# Mutating an antibody Fv against a TRASH domain-containing protein

The target, a TRASH domain-containing protein from Bacillota: MKLQEVDSSTSYHSGYGAGSGEVIREEYKCPCGNGKVIYEKDDIPGFKETNIYSTCKECDEKFEFGRGTAKEKK

The starting Fv: VH: EVQLVESGGGLVQPGGSLRLSCATSGYYLSGFALHWMRQAPGKGLEWVAGIKIYEGIISYADSVKGRFTISVDKSKNTLYLQMNSLRAEDTAVYYCARLIRPFLEYPEHNRDVWGQGTLVTVSS VL: DIQMTQSPSSLSASVGDRVTITCRASQDISYFLNWYQQKPGKAPKLLIYYADRLESGVPSRFSGSGSGTDYTLTISSLQPEDFATYYCQQRSDDKITFGAGTKVEIK

Predicted starting complex, target first:
């Protein structure tokens, strides 16, 4: 399913000596509506990694999350 | 709250195989990088393998490449380490871990989390 | 692969002492350096990440510093619960490397 985006931001990180890059954050309403699904990506030279998680324990246990998407676990 | 629990350790002969499991709870596996570490008795920490689940990137220490396979079952929220062609030097406590991100914005969900470990003994 | 040279391998100290542990990387790791504490029979506990950032719940007597290839963990006033083994960990590439460890013992 597609999730409703409720906030987004991009901030710049100078990277102490690796060069500058971006930290991307997007918030979505979770499937049950009681919490959020968070997409965070570090896009900085020397460190590129993505976090996707929910602030809702019930939805964390029931769904797999993508960037703005949710799929029921079977 | 995030928890990691290893299982599947035991005694195995050289050349044998063993599969370790890391059950995760309190978060959604497909969104994080996960790692296996190990520590031989009386020795230091050694990284074994890692997976960036979202990016689909897998990495191994040279000492285990070709013998060990890291994998994830997203539906069961479980990380695995398949260990084949085991050697005496693979004897260790094995930990699974989710490591902290360096650019921490929301500390309640970006924590360094290790399991309690599971012992693998490779002995003839 | 990035090699981490940690020193000293062990040290003896008294409660209240200032303790300094160093790690040198074989190449620039751009602050992607963490410090762990480990007590016997327990999993490692993160103290410092990204060279100088204190993990939640870690006492302020722990601090990290450094840049490039040279990084330092400092304990400003050693406490009884700080007798443990300390490890640095680099994360500046897809592979992770730990230092060999520093055992801090009672003098």

The site centres on target residues Glu40 to Tyr53, spanning two strands and the loop between them. It offers acidic side chains (Glu40, Asp42, Glu49), aromatic rings (Phe47, Tyr53) and accessible backbone. Binder residues are marked heavy or light, and numbering is sequential along each chain. All structures and outcomes here come from computational prediction, not measurement.

## Light Ser30Asp and Tyr50His

With these two mutations, is the binder predicted to hold the target more firmly? No, about as firmly as before, so the starting design remains the baseline.

Light Asp30 trades contact with target Ala18 for target Tyr16 and a hydrogen bond to the Gly17 backbone. Light His50 only grazes target Tyr16, whereas tyrosine rests against both it and His13. Gain and loss may cancel.

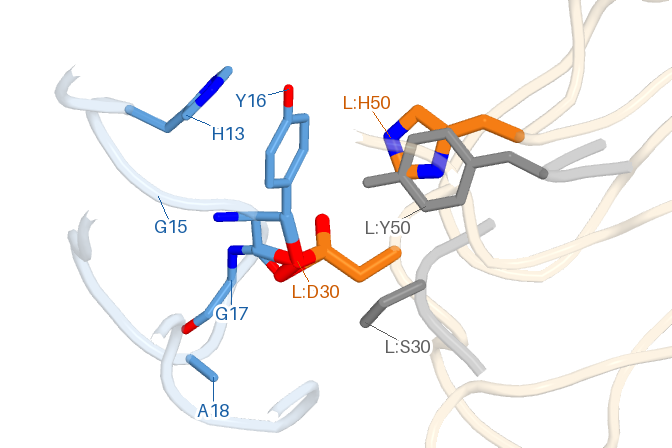
Light Ser30Asp and Tyr50His near target His13, Tyr16 and Gly17, with old side chains gray, new ones orange and target residues blue. Here and below, any dashes link polar atoms that lie close in one sampled model; the discussion ignores those that don't recur across predictions.

## Heavy Pro102Gln and light Arg91Ile

Is this pair expected to enhance or reduce affinity? It is expected to reduce it, and is dropped.

In the baseline, both residues lie against target Phe47, and light Arg91 forms a salt bridge with target Glu49. The mutant cannot be placed reliably on the target, so its contacts offer no explanation.

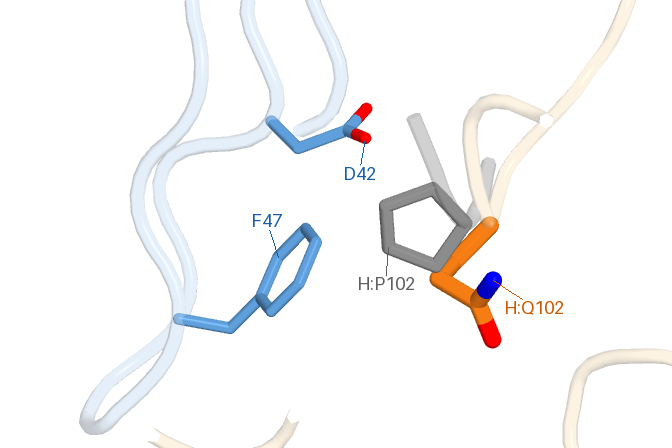
Heavy Pro102Gln with target Asp42 and Phe47.

## Light Asp93Gly

Consider light Asp93Gly. Does it raise, lower or preserve predicted binding? It raises it, and this mutant becomes the baseline.

The aspartate has no stable partner, while glycine makes a backbone-to-backbone hydrogen bond with target Gly46. Glycine's flexibility probably lets the two loops meet.

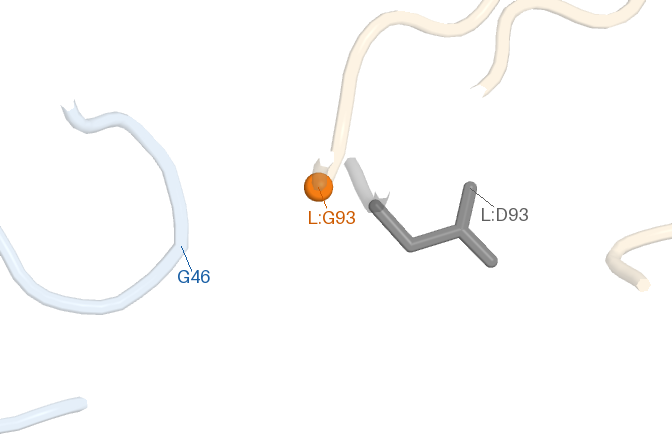
Light Asp93Gly beside target Gly46.

## Heavy Tyr27Arg and His109Tyr

Does predicted binding survive these mutations intact? Yes, and it improves, so both are kept.

Heavy Tyr27 touches target Thr55. Arginine instead pairs with target Asp60, lies along Lys57 and hydrogen-bonds to the Ser54 backbone. Heavy Tyr109 keeps histidine's contact with target Tyr53 and adds Thr55, while heavy Tyr28 gains hydrogen bonds to target Asp60 and Phe65. Either mutation, or both, may be responsible.

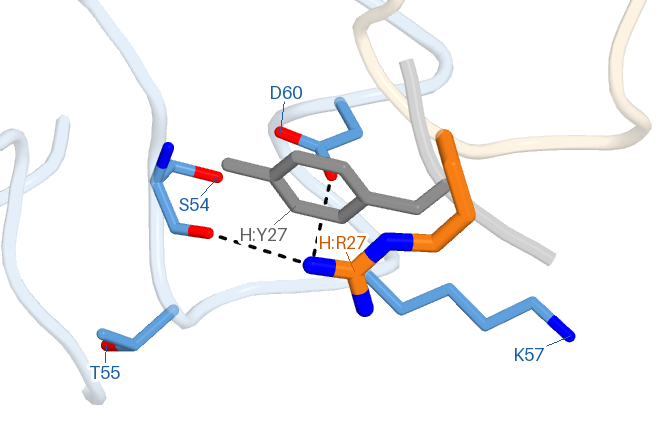
Heavy Tyr27Arg with target Ser54, Lys57 and Asp60, the old binder overlaid on the new pose.

## Heavy Ala33Lys

True or false: the heavy Ala33Lys mutant is predicted to bind less tightly than the baseline. True, far less tightly, so alanine stays.

Alanine sits against target Glu49, and lysine adds a salt bridge to it. However, heavy Arg27 and Tyr28 lose hydrogen bonds to target Ser54 and Asp60. The long side chain may displace its own loop, costing more than the charge pair returns.

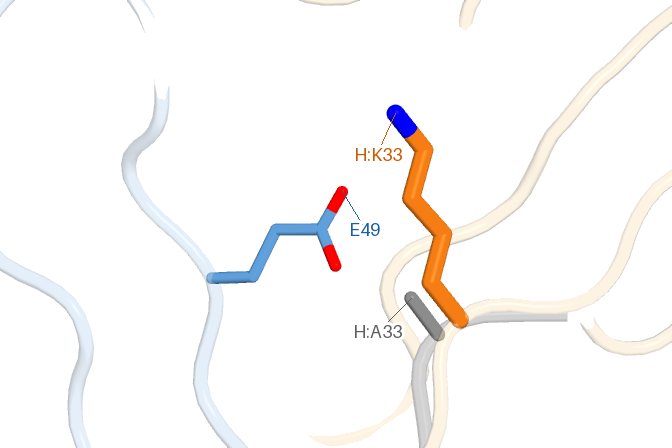
Heavy Ala33Lys beside target Glu49.

## Heavy Tyr109Leu

True or false: heavy Tyr109Leu changes predicted binding very little. False; it deteriorates sharply, and tyrosine is retained.

Leucine still touches target Tyr53 and Thr55, so local contacts hardly explain the drop. Elsewhere, heavy Arg27 loses target Ser54 and Lys57, and heavy Asn110 loses a hydrogen bond to target Glu40. A flat ring may seat the binder better.

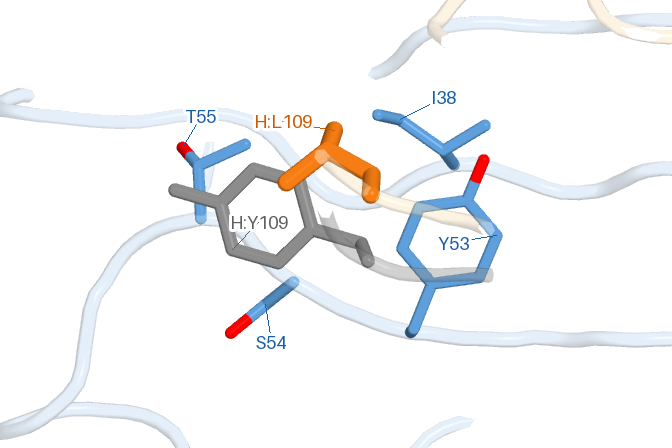
Heavy Tyr109Leu with target Ile38, Tyr53 and Thr55.

## Heavy Lys52Gln and Leu104Ser

Given this pair, does the modelled binder grip the target more firmly? Yes, and both mutations enter the baseline.

Heavy Gln52 keeps lysine's hydrogen bond to the target Lys48 backbone, adds one to the Thr50 backbone and touches Glu49. An amide suits exposed backbone because it can both donate and accept. Heavy Ser104 hydrogen-bonds to target Glu40, where leucine has no lasting contact. Their contributions cannot be separated.

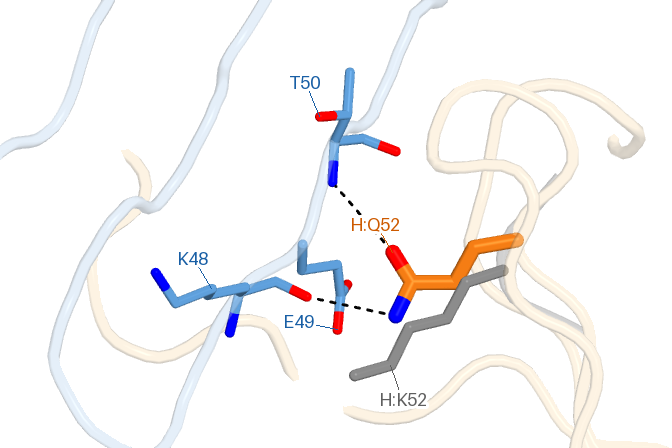
Heavy Lys52Gln with target Lys48, Glu49 and Thr50.

## Light Ser30Gln and Arg53Gln

Are these mutations expected to enhance or reduce affinity? Neither, so the baseline stands.

Light Ser30 only brushes target Ala18, while glutamine reaches target Tyr16 and bonds to its backbone. Light position 53 has no steady partner either way. Heavy Tyr106 loses target Arg25 and heavy Lys74 loses its salt bridge to target Glu64, perhaps offsetting the gain.

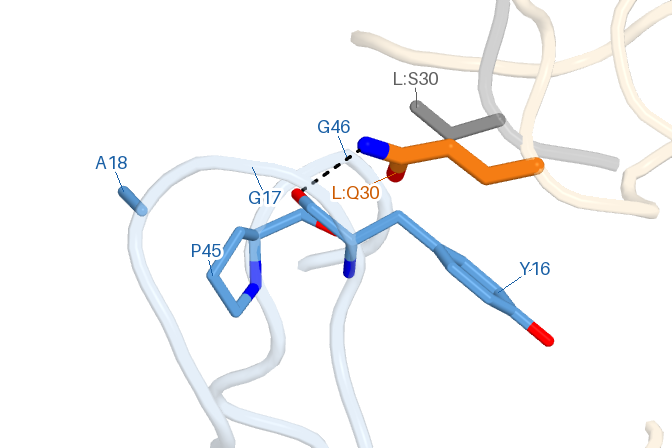
Light Ser30Gln near target Tyr16, Gly17 and Ala18.

## Heavy Phe32Tyr

Consider heavy Phe32Tyr. Does computed binding rise, fall or hold? It rises, and the mutation is carried forward.

Both rings rest on target Asn51 and Tyr53, and the hydroxyl makes no evident new bond to the target. The benefit may be indirect: heavy Tyr54 gains contact with target Tyr39 and Arg67, although some other contacts disappear.

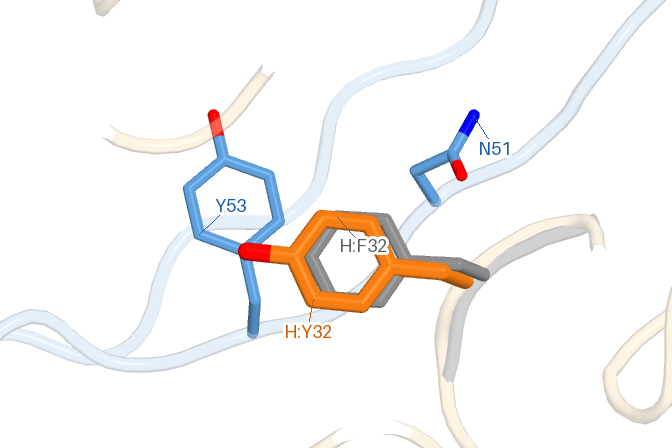
Heavy Phe32Tyr with target Asn51 and Tyr53.

## Heavy Gly26Val and light Ser30Gly

Does predicted binding come through this pair intact? No, it weakens, and neither is kept.

Heavy Gly26 skims target Lys57, Asp60 and Glu61. Valine makes no steady contact, and neighbouring heavy Arg27 and Tyr28 lose hydrogen bonds, suggesting a disturbed loop. Light position 30 is marginal before and after, though it may share the blame.

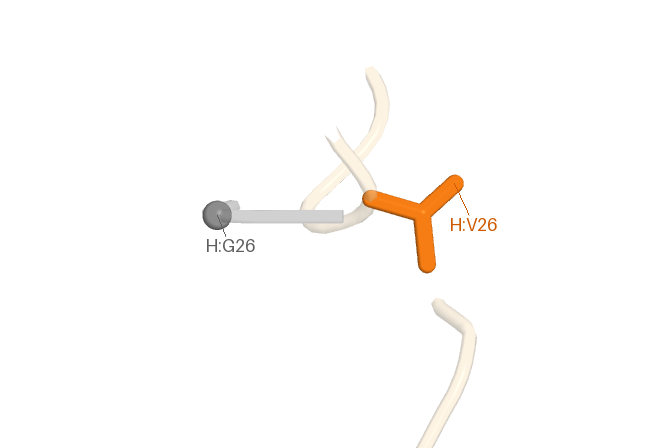
Heavy Gly26Val, the old binder overlaid on the new pose, with no target residue close enough to draw.

## Light Arg91Ile

True or false: light Arg91Ile alone is predicted to loosen binding. True, so arginine stays.

Isoleucine preserves contact with target Phe47 but cannot form the salt bridge to Glu49. Heavy Gln52 also loses its bond to target Thr50. Nonpolar contact alone seems insufficient here.

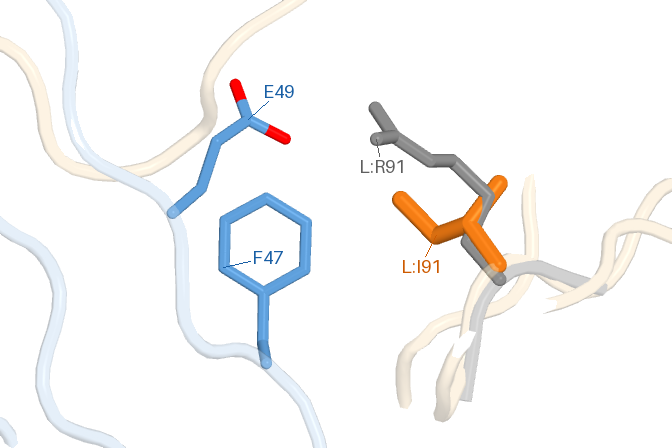
Light Arg91Ile with target Phe47 and Glu49.

## Heavy Arg27Gly and Tyr54Leu

True or false: this pair makes little difference to modelled binding. False; it deteriorates, and the mutant is set aside.

Heavy Gly27 bonds to target Asp60 through its backbone but gives up the salt bridge and the contacts with target Ser54 and Lys57. Heavy Leu54 keeps target Thr50 and Ile52 and adds Asn51, yet misses Tyr39 and Arg67. Either loss of reach could matter.

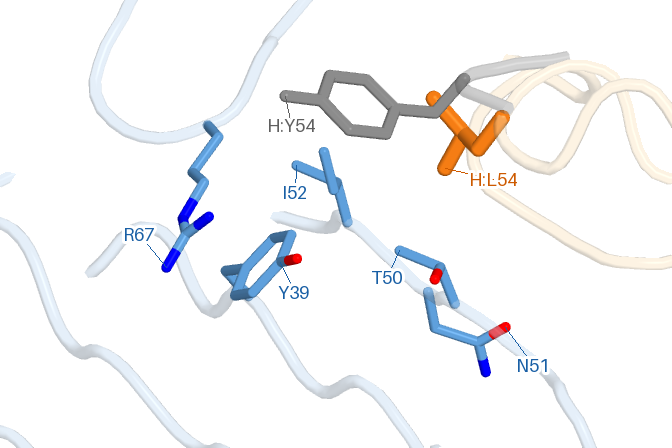
Heavy Tyr54Leu with target Tyr39, Thr50, Ile52 and Arg67.

## Heavy Gly26Ala

With heavy Gly26Ala, is a firmer hold predicted? No, a much weaker one, so glycine remains.

Alanine loses glycine's faint contacts with target Lys57, Asp60 and Glu61. Heavy Arg27 loses its bond to target Ser54, and heavy Tyr28 leaves target Asp60. Since one methyl group is enough, the loop may need a shape or close fit that glycine alone allows.

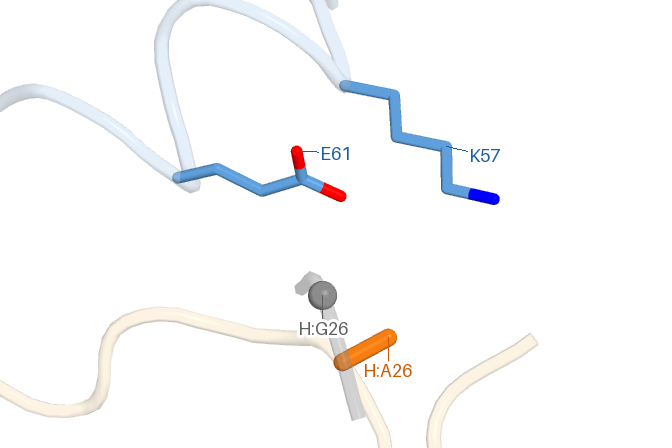
Heavy Gly26Ala near target Lys57 and Glu61.

## Light Phe32Ser

Is light Phe32Ser expected to enhance or reduce affinity? It is expected to reduce it greatly, and is not kept.

Phenylalanine covers target Gly46 and Phe47. Serine still touches target Gly46 and bonds to its backbone, but loses Phe47, and some heavy-chain contacts shift. A hydrogen bond apparently cannot replace the aromatic packing.

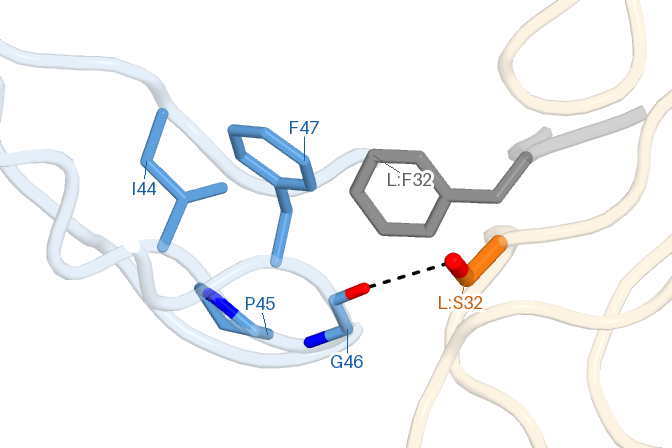
Light Phe32Ser with target Pro45, Gly46 and Phe47.

## Heavy Arg27Lys and Tyr32Met

Consider these two together. Do they raise, lower or preserve predicted binding? They lower it, leaving the baseline unchanged.

Heavy Lys27 still touches target Lys57 but, despite its charge, loses the bonds to target Asp60 and Ser54. Heavy Met32 merely grazes target Asn51 and Ile52, leaving Tyr53. Both arginine's forked tip and tyrosine's ring may matter.

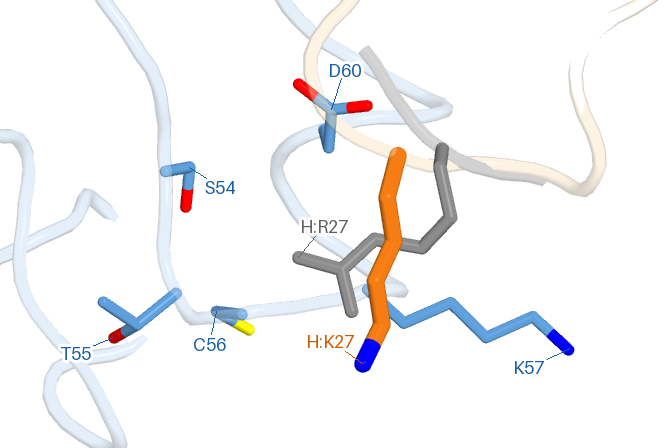
Heavy Arg27Lys with target Ser54, Lys57 and Asp60.

## What this target wants

The best design overall: VH: EVQLVESGGGLVQPGGSLRLSCATSGRYLSGYALHWMRQAPGKGLEWVAGIQIYEGIISYADSVKGRFTISVDKSKNTLYLQMNSLRAEDTAVYYCARLIRPFSEYPEYNRDVWGQGTLVTVSS VL: DIQMTQSPSSLSASVGDRVTITCRASQDISYFLNWYQQKPGKAPKLLIYYADRLESGVPSRFSGSGSGTDYTLTISSLQPEDFATYYCQQRSGDKITFGAGTKVEIK

It carries heavy Tyr27Arg, Phe32Tyr, Lys52Gln, Leu104Ser and His109Tyr, plus light Asp93Gly, and is predicted to bind far better than the start, with a confidently modelled interface.

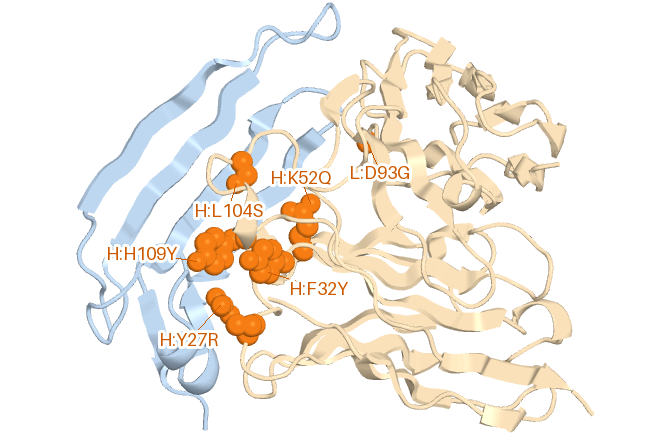
The final complex, target pale blue and binder pale orange, with mutated side chains as orange spheres.

The predictions favor arginines facing the target's acids: heavy 27 at target Asp60, heavy 101 at target Glu40 and Asp42, and light 91 at target Glu49. They favor aromatic rings, with light Phe32 on target Phe47, heavy Tyr32 and Tyr109 around target Tyr53, and probably heavy Tyr54 at target Tyr39. Light Gly93 and heavy Gln52 bond to target backbone, and heavy Ser104 to target Glu40, though the last two are tested only together.

The predictions disfavor any tested replacement of heavy Gly26, lysine's bulk at heavy 33, and removing the ring at heavy 109 or light 32. Light positions 30, 50 and 53 appear more tolerant. A new salt bridge or hydrogen bond needs weighing against the contacts it disturbs.